Nanobody variants against an RNA 2',3'-cyclic phosphodiesterase

The starting design was a 122-residue nanobody (VHH), modelled against an RNA 2',3'-cyclic phosphodiesterase from Candidatus Azambacteria. Its CDR3 lay across the target's strands, while CDR1 and CDR2 met nearby loops. Every structure and outcome here came from a predictive model, and binding was never measured.

Target sequence: MYMTKRLFVSIALPIEWQDVLMNYCEQFPLKDVRWTSKENIHITACFLGDAEEERTGEIKEKLKELCVRTAPFSLAFEKISFAPPGMQARMVWAVFEESNAYRRLVEEMQKELQSFLAVEPHKEIIPHATLARFKNPALAQEIDITKTQCALSAFDVRSVELMESRLDPAGVRYEKLETFPLSAYA

Starting nanobody: DVQLVESGGGSVQAGGSLRLSCAASGRTSSFYSMAWFRQAPGKEREFVVAIGWTSGRASYADSVKGRFTISVDNAKDTVYLQMNSLKPEDTAVYYCAANIYPSHGREDYDYWGLGTQVTVSS

The two are predicted to dock like this:
Amino acid sequence: MYMTKRLFVSIALPIEWQDVLMNYCEQFPLKDVRWTSKENIHITACFLGDAEEERTGEIKEKLKELCVRTAPFSLAFEKISFAPPGMQARMVWAVFEESNAYRRLVEEMQKELQSFLAVEPHKEIIPHATLARFKNPALAQEIDITKTQCALSAFDVRSVELMESRLDPAGVRYEKLETFPLSAYA
Amino acid sequence: DVQLVESGGGSVQAGGSLRLSCAASGRTSSFYSMAWFRQAPGKEREFVVAIGWTSGRASYADSVKGRFTISVDNAKDTVYLQMNSLKPEDTAVYYCAANIYPSHGREDYDYWGLGTQVTVSS
Repeated sequence: MYMTKRLFVSIALPIEWQDVLMNYCEQFPLKDVRWTSKENIHITACFLGDAEEERTGEIKEKLKELCVRTAPFSLAFEKISFAPPGMQARMVWAVFEESNAYRRLVEEMQKELQSFLAVEPHKEIIPHATLARFKNPALAQEIDITKTQCALSAFDVRSVELMESRLDPAGVRYEKLETFPLSAYA
Repeated sequence: DVQLVESGGGSVQAGGSLRLSCAASGRTSSFYSMAWFRQAPGKEREFVVAIGWTSGRASYADSVKGRFTISVDNAKDTVYLQMNSLKPEDTAVYYCAANIYPSHGREDYDYWGLGTQVTVSS
């Protein structure tokens, strides 16, 4: 009963985007890569870490309060790229265009949930979904993953989700604990 | 280019202490957090502790709470792991790791050192 849950707040992508993103990446000879399973692809808005189970009600309450005062907004797909940008790459990202609405939501979320953050608020806010991780940075030097265009456009962010991350023998599994609609009037 | 170099490993009797260092170079101002992991022979690599690069806030694995203490010296871009009350079960190669972005996977760190051996004899 005094267990912790490994929690994060996510924005789901349109379900049809999962196959588009994975099919785009399959055209490249990406060796020794740990792929995010299609059903796990998402944008992480806030990572909370190991939260005491009895405090999840407080987290939910703060998320609800934030989301009722946040209007839905659009995120536009930009590109598939290696990440982190400007450094030896270790990931493949689906990157979204800069969004003031996204940045404000993330900043307010980190502020409201400051006591629950795993270590500290993150300073750089780039809307992205991680598609893969890898150990060999030569992949980014040998492969131009932007060689062709991924035909995605934009989607409306109408809610955020409180998620639990579980590790089991089959790998990481995400469980949705609650959905919080963005319900402010634009 | 980010580089992480561990030092301070060695052999010690059970109940003893060691202090590990991880010297970071490159774009250290971009770091979000650093962590220590360890891997014993024939076992999977496991999380030991993470520390916020700016805040110094730490999160420890249950197996080391109360025995290990992590700290950061931003002036030297170095993280320290003070290991007290060492047990034979702490014998492992210890790796330093850093990330730029938060991740829900404890092992989802971007940059890794080559490791330093810690041996605790009974």

Numbering is sequential along each chain, rather than by an antibody scheme. Swapped residues always belong to the binder, and the partners they touch belong to the target.

The first mutant combined Ser33Gln in CDR1 with Ile100Val in CDR3. Ser33 had grazed Val119, while Ile100 had packed against Pro84 and Met87 and made a backbone hydrogen bond to His122. It came out ahead of the start in the prediction and became the current lead, carrying both swaps forward. Val100 kept the packing without the bond, and Gln33 had no consistent partner. The binder's Trp53 and Thr54 gained hydrogen bonds to target Glu120, so the loops may have settled more favorably.

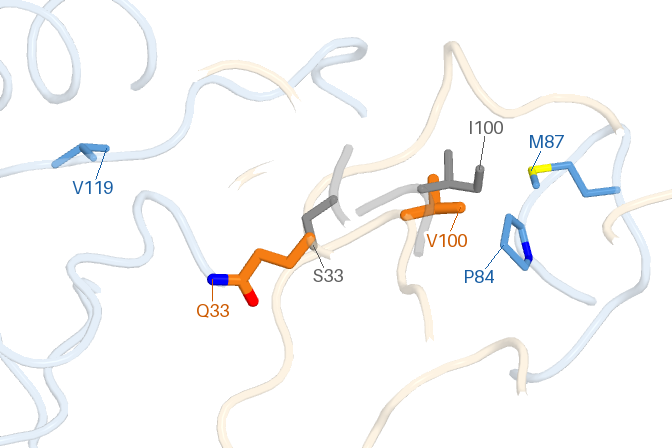
Ile100Val and Ser33Gln near Pro84, Met87 and Val119, with old side chains gray, new ones orange and target residues blue. Here and below, any dashes link polar atoms that lie close in one sampled model; the text follows the consensus of the predictions, so the two can differ.

Tyr101Arg and Gly105Asp came next, both in CDR3. In the current lead, Tyr101 rested against Trp93 and His128, and Gly105 had no regular contact. This mutant was a much poorer predicted binder. Arg101 packed on Met91 instead, and Asp105 only brushed Arg34. A positive charge may have been unwelcome in the largely nonpolar surroundings of position 101.

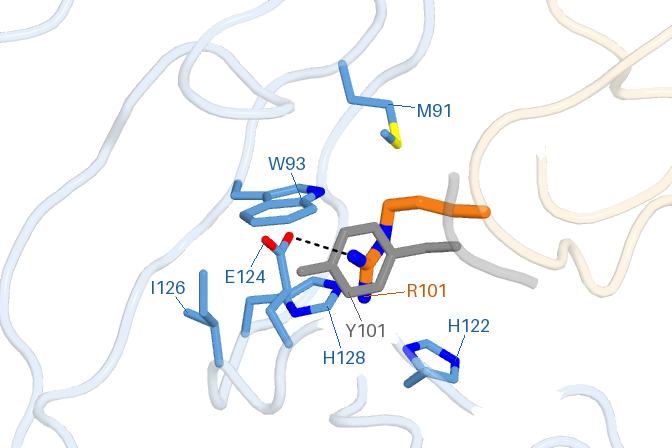
Tyr101Arg with target Met91, Trp93 and His128.

Tyr101Phe removed the hydroxyl from that same ring and was paired with Tyr111His. At the end of CDR3, Tyr111 had packed against Met87, Gln88 and Arg90 and hydrogen-bonded to the Gln88 backbone. The pair fell far behind in the prediction. Phe101 preserved the tyrosine's contacts, but His111 barely reached Met87 and Arg90, making the smaller ring at 111 the likelier cause.

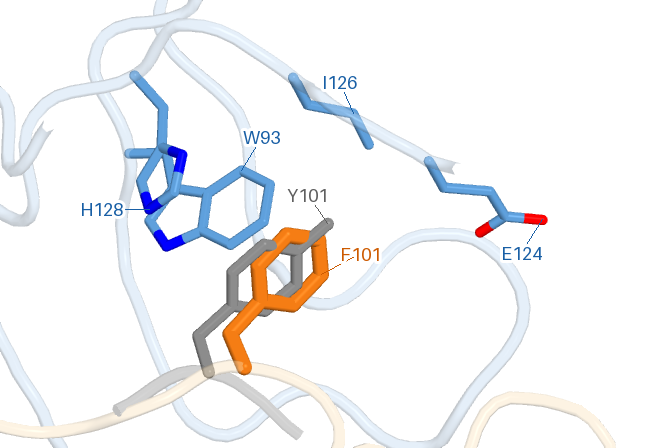
Tyr101Phe beside target Trp93 and His128.

Another mutant joined Ser29Gly to Tyr111Arg. Ser29, in CDR1, had made a backbone hydrogen bond to Lys123, and Tyr111 had lain along Met87, Gln88 and Arg90. Predicted binding was far poorer, and the model could not place the nanobody with confidence. Glycine may have loosened CDR1, and arginine would have brought a like charge toward target Arg90.

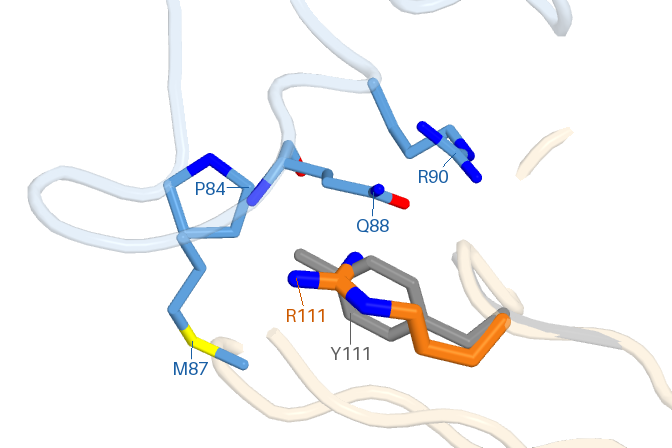
Tyr111Arg laid onto the lead's pose, near target Met87, Gln88 and Arg90.

Ser30Asp and Gly105Ala altered a CDR1 serine that skimmed Met87 and the uncontacted CDR3 glycine. The mutant came out behind the current lead in the prediction. Asp30 still only skimmed Met87, and Ala105 lightly met Arg6 and Val172. These contacts did not explain the loss.

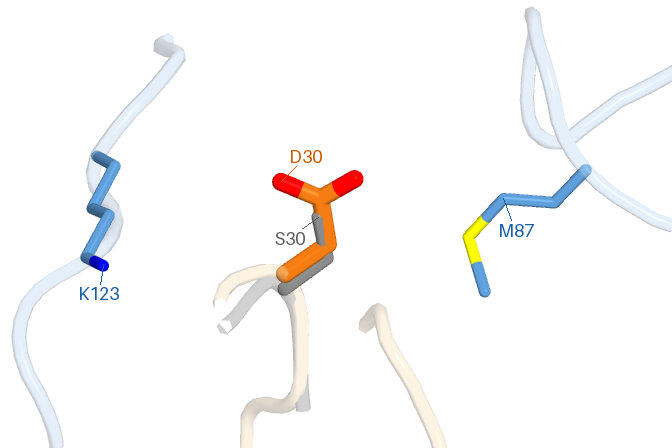
Ser30Asp near target Met87 and Lys123.

Lysines were introduced together in Gly105Lys and Tyr111Lys, replacing the free glycine and the ring that covered Met87 and Arg90. The result was a far poorer predicted binder, with no dependable pose. The target presented Arg6, Arg34, Arg90 and Arg133 to CDR3, so extra positive charge was plausibly repelled.

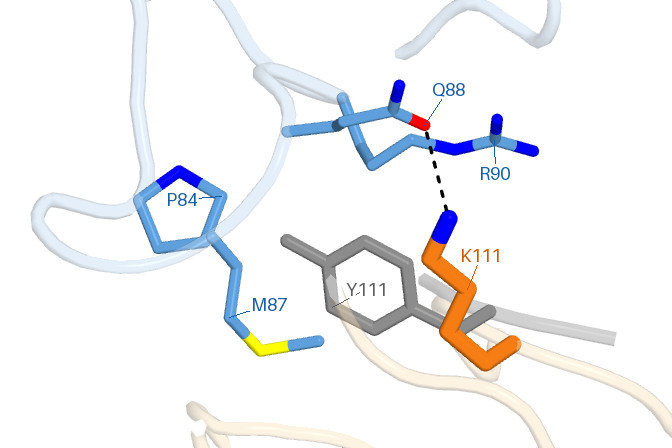
Tyr111Lys with target Met87, Gln88 and Arg90.

In CDR2, Gly52Arg was combined with Arg57Ser. Gly52 had just reached Glu120, and Arg57 had leaned on Ala118. The prediction put this mutant far behind and gave no reliable arrangement of the complex. Although arginine could complement Glu120, there may have been no room for it where glycine sat.

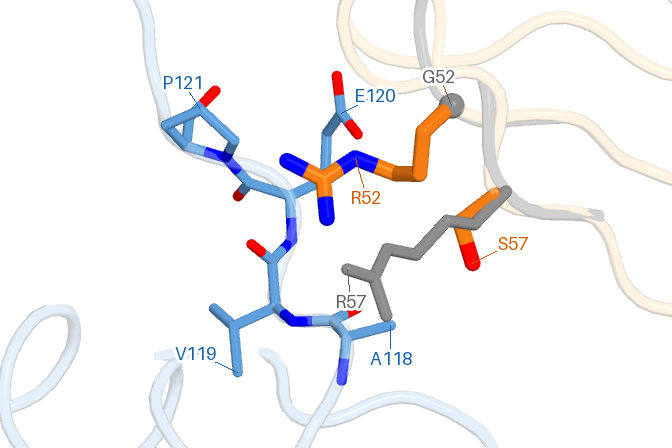
Gly52Arg and Arg57Ser laid onto the lead's pose, by target Ala118 and Glu120.

Pro102Met and Tyr111Ser changed the CDR3 proline that sat against Phe47 and the tyrosine bonded to the Gln88 backbone. This too was a much poorer predicted binder, and its placement was uncertain. Losing proline could have relaxed the loop's shape, while serine offered little of tyrosine's packing surface.

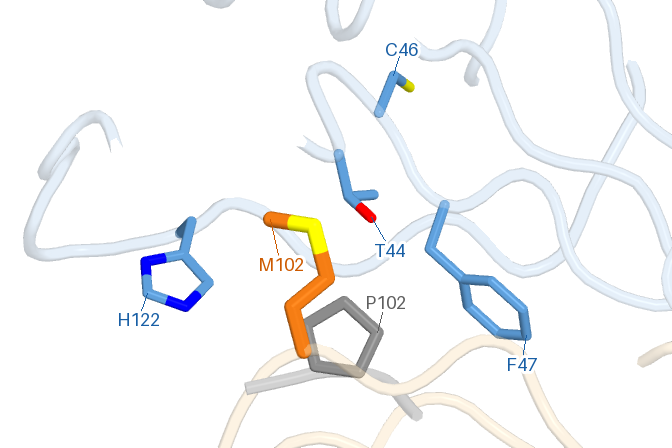
Pro102Met beside target Thr44, Phe47 and His122.

Asp108Tyr and Tyr111Asp exchanged an acid and a ring within CDR3. Asp108 had formed a salt bridge with Arg34 and packed on Arg133, and Tyr111 had covered Met87, Gln88 and Arg90. The mutant landed far behind in the prediction. Tyr108 met Val172 and Asp111 formed a salt bridge with Arg90, but the nanobody shifted, losing backbone bonds to target Glu120 and Lys123. The new charge pair apparently could not replace what was given up.

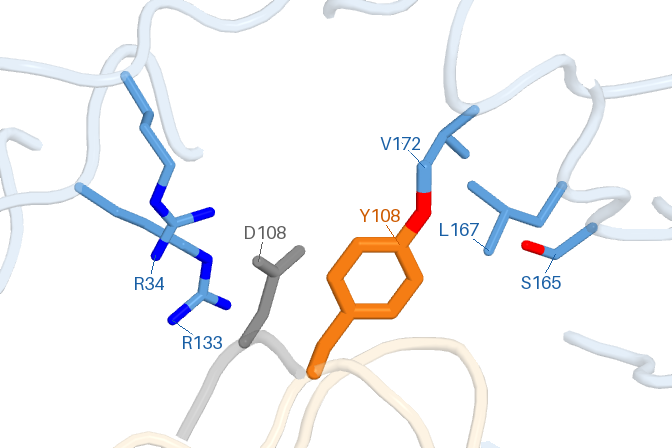
Asp108Tyr near target Arg34, Arg133 and Val172.

Val100Leu enlarged the side chain touching Pro84 and Met87, while Tyr111Thr shortened the one spanning Met87 to Arg90. Together they made a poorer predicted binder. Leu100 kept valine's partners, whereas Thr111 retained only a faint touch on Met87. Lost tyrosine packing again seemed the likelier explanation.

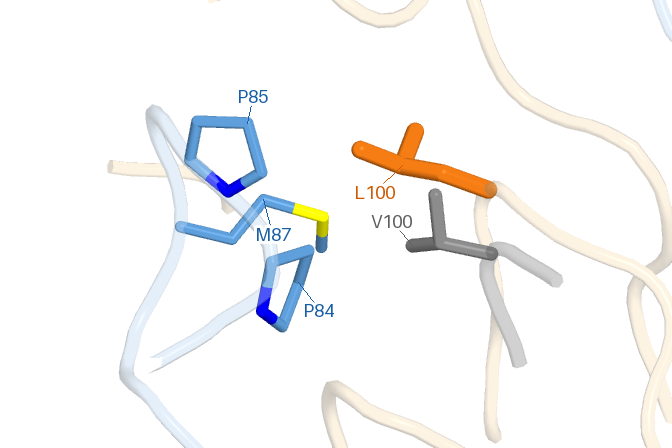
Val100Leu against target Pro84 and Met87.

Trp53Phe and Thr54Ser trimmed adjacent CDR2 residues. Both had bonded to Glu120 through their backbones, and Thr54 had also used its hydroxyl there and packed on Pro121. In the prediction, the mutant trailed the current lead. Phe53 hardly met Glu120, and Ser54 kept only the backbone bond. The larger side chains probably helped hold the loop in bonding position.

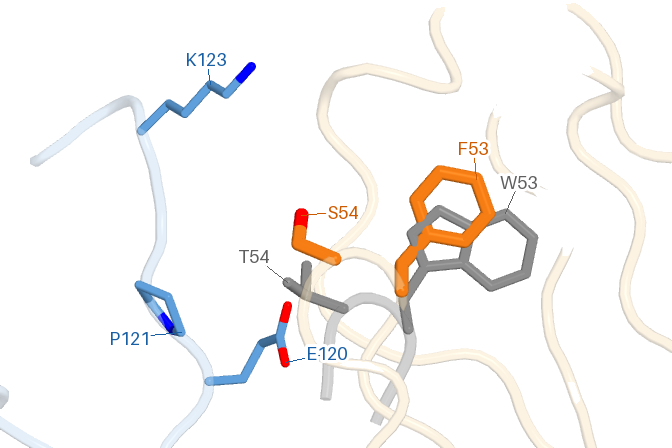
Trp53Phe and Thr54Ser beside target Glu120 and Pro121.

His104Tyr and Arg106Tyr placed tyrosines in the middle of CDR3. His104 had nestled among Phe8, Thr44, Phe47 and Tyr174, hydrogen-bonding to His42 and Thr44 and, by its backbone, to Arg6. Arg106 had formed a salt bridge with Asp50 while lying against the like-charged Arg6. Predicted binding was much poorer, and no trustworthy pose emerged. Tyrosine may have been too bulky for the pocket at 104, and it could not supply the salt bridge at 106.

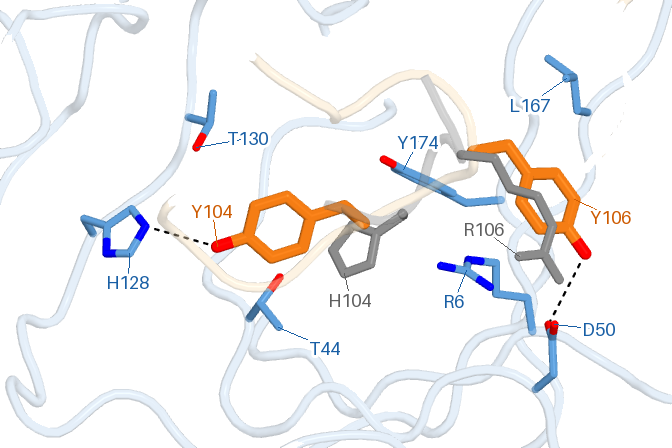
His104Tyr and Arg106Tyr near target Arg6, Thr44, Asp50 and Tyr174.

Ser55Asp and Tyr101Asp replaced a CDR2 serine hydrogen-bonded to Glu120 and the ring against Trp93 and His128. The mutant came out far behind in the prediction, without a credible pose. Asp55 would have faced another acid, and Asp101 would have set a charge against an aromatic surface, so either could have been responsible.

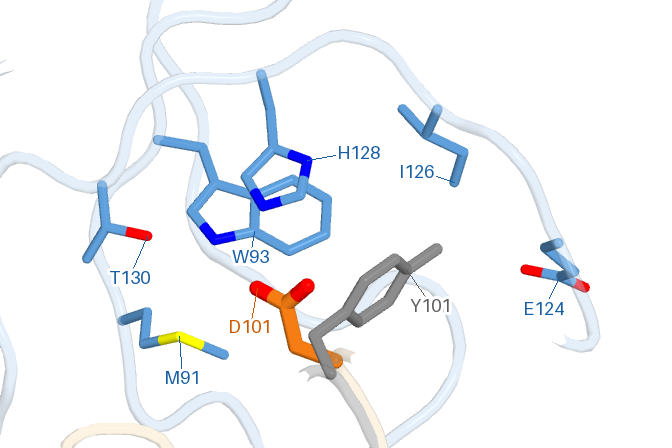
Tyr101Asp laid onto the lead's pose, near target Met91, Trp93 and His128.

Tyr32Lys accompanied Tyr101Thr. Tyr32, in CDR1, had packed on Glu120 and His122 and bonded to the Glu120 backbone, while Tyr101 had contacted Trp93 and His128. This was a far poorer predicted binder whose position remained unresolved. Lysine probably could not reproduce the flat packing at 32, and threonine's hydroxyl may have suited Trp93 poorly.

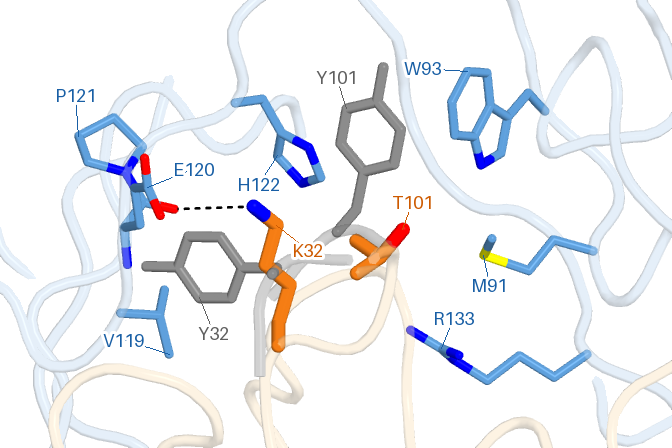
Tyr32Lys and Tyr101Thr with target Trp93, Glu120 and His122.

His104Met and Asp110Glu were both CDR3 swaps. His104 had occupied the pocket lined by Phe8, Thr44, Phe47 and Tyr174, and Asp110 had held Arg90 by a backbone bond and packing, and Arg133 by a salt bridge. The mutant was a better predicted binder and became the current lead, with both swaps retained. Met104 lost the hydrogen bonds to His42 and Thr44 but kept the packing and the backbone bond to Arg6, adding one to Ser165. Glu110 preserved aspartate's contacts and also reached Met91. A flexible nonpolar chain may have fitted the aromatic pocket well, though the longer acid could equally have helped.

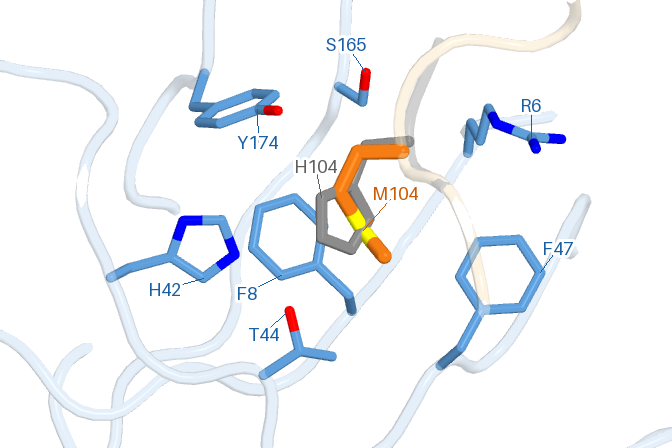
His104Met among target Phe8, His42, Thr44, Phe47 and Tyr174.

Ser30Arg and Tyr101Val were made on that new lead, in which Ser30 packed on Met87 and Tyr101 still met Trp93 and His128. The pair came out ahead in the prediction and was carried forward as the current lead. Arg30 stayed against Met87 and hydrogen-bonded to the Pro85 backbone, Val101 packed on Met91 and Trp93, and the binder's Phe31 gained a backbone bond to target Lys123. Position 101 therefore did not require a ring. Nonpolar packing there and arginine's reach at 30 were both plausible contributors.

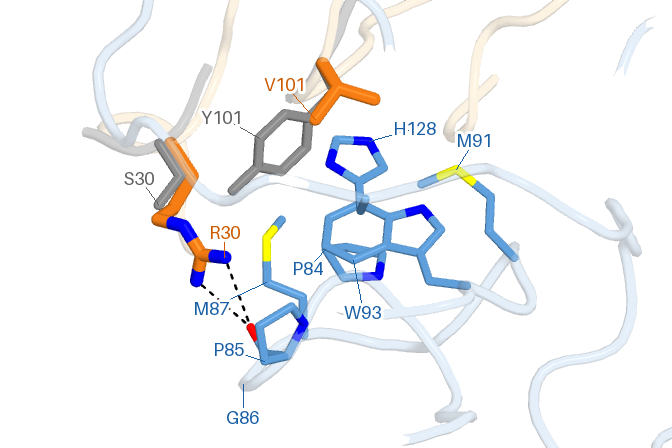
Tyr101Val and Ser30Arg with target Pro85, Met87, Met91 and Trp93.

Arg57Tyr was paired with Asp108Tyr. Arg57 had rested on Ala118, and Asp108 had formed a salt bridge with Arg34 while engaging Arg133 through packing and a backbone bond. The prediction left this mutant far behind the current lead. Tyr57 still met Ala118, and Tyr108 packed on both arginines without the salt bridge or backbone bond. As with the earlier Asp108Tyr mutant, removing an acid from this basic patch was a likely cost.

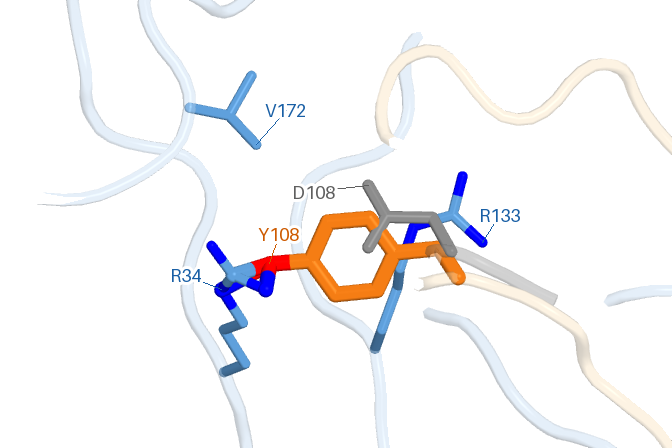
Asp108Tyr beside target Arg34 and Arg133.

The best design overall carried Ser30Arg, Ser33Gln, Ile100Val, Tyr101Val, His104Met and Asp110Glu. It was a far better predicted binder than the start, and its interface was modelled with confidence.

Final nanobody: DVQLVESGGGSVQAGGSLRLSCAASGRTSRFYQMAWFRQAPGKEREFVVAIGWTSGRASYADSVKGRFTISVDNAKDTVYLQMNSLKPEDTAVYYCAANVVPSMGREDYEYWGLGTQVTVSS

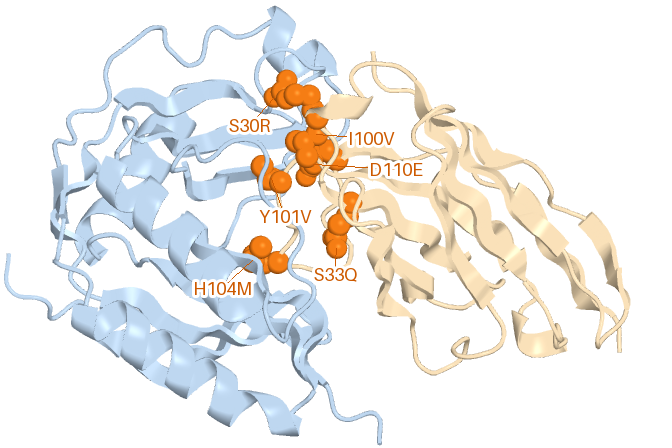
The final complex, with the target pale blue, the binder pale orange and side chains that differ from the start as orange spheres.

Because swaps always came in pairs, the preferences of single positions remain inferences. The predictions favored a CDR3 with nonpolar side chains on the target's hydrophobic patches: Val100 against Pro84 and Met87, Val101 against Met91 and Trp93, Pro102 against Phe47, and Met104 in the pocket by Phe8 and Tyr174. They favored acids at binder positions 108 and 110, facing target Arg34 and Arg133, along with the binder's Arg106 opposite target Asp50. Every mutant that replaced the binder's Tyr111, on target Met87 and Arg90, came out behind. Outside CDR3, the preferred binder used Tyr32, Trp53, Thr54 and Ser55 to hydrogen-bond to target Glu120, and Arg30 to reach the backbone of target Pro85.

The predictions argued against charged or small polar side chains at binder position 101, replacing the glycines at 52 and 105, and placing tyrosine at 104 or 108. They also disfavored adding positive charge beside the target's arginines or an acid beside its Glu120.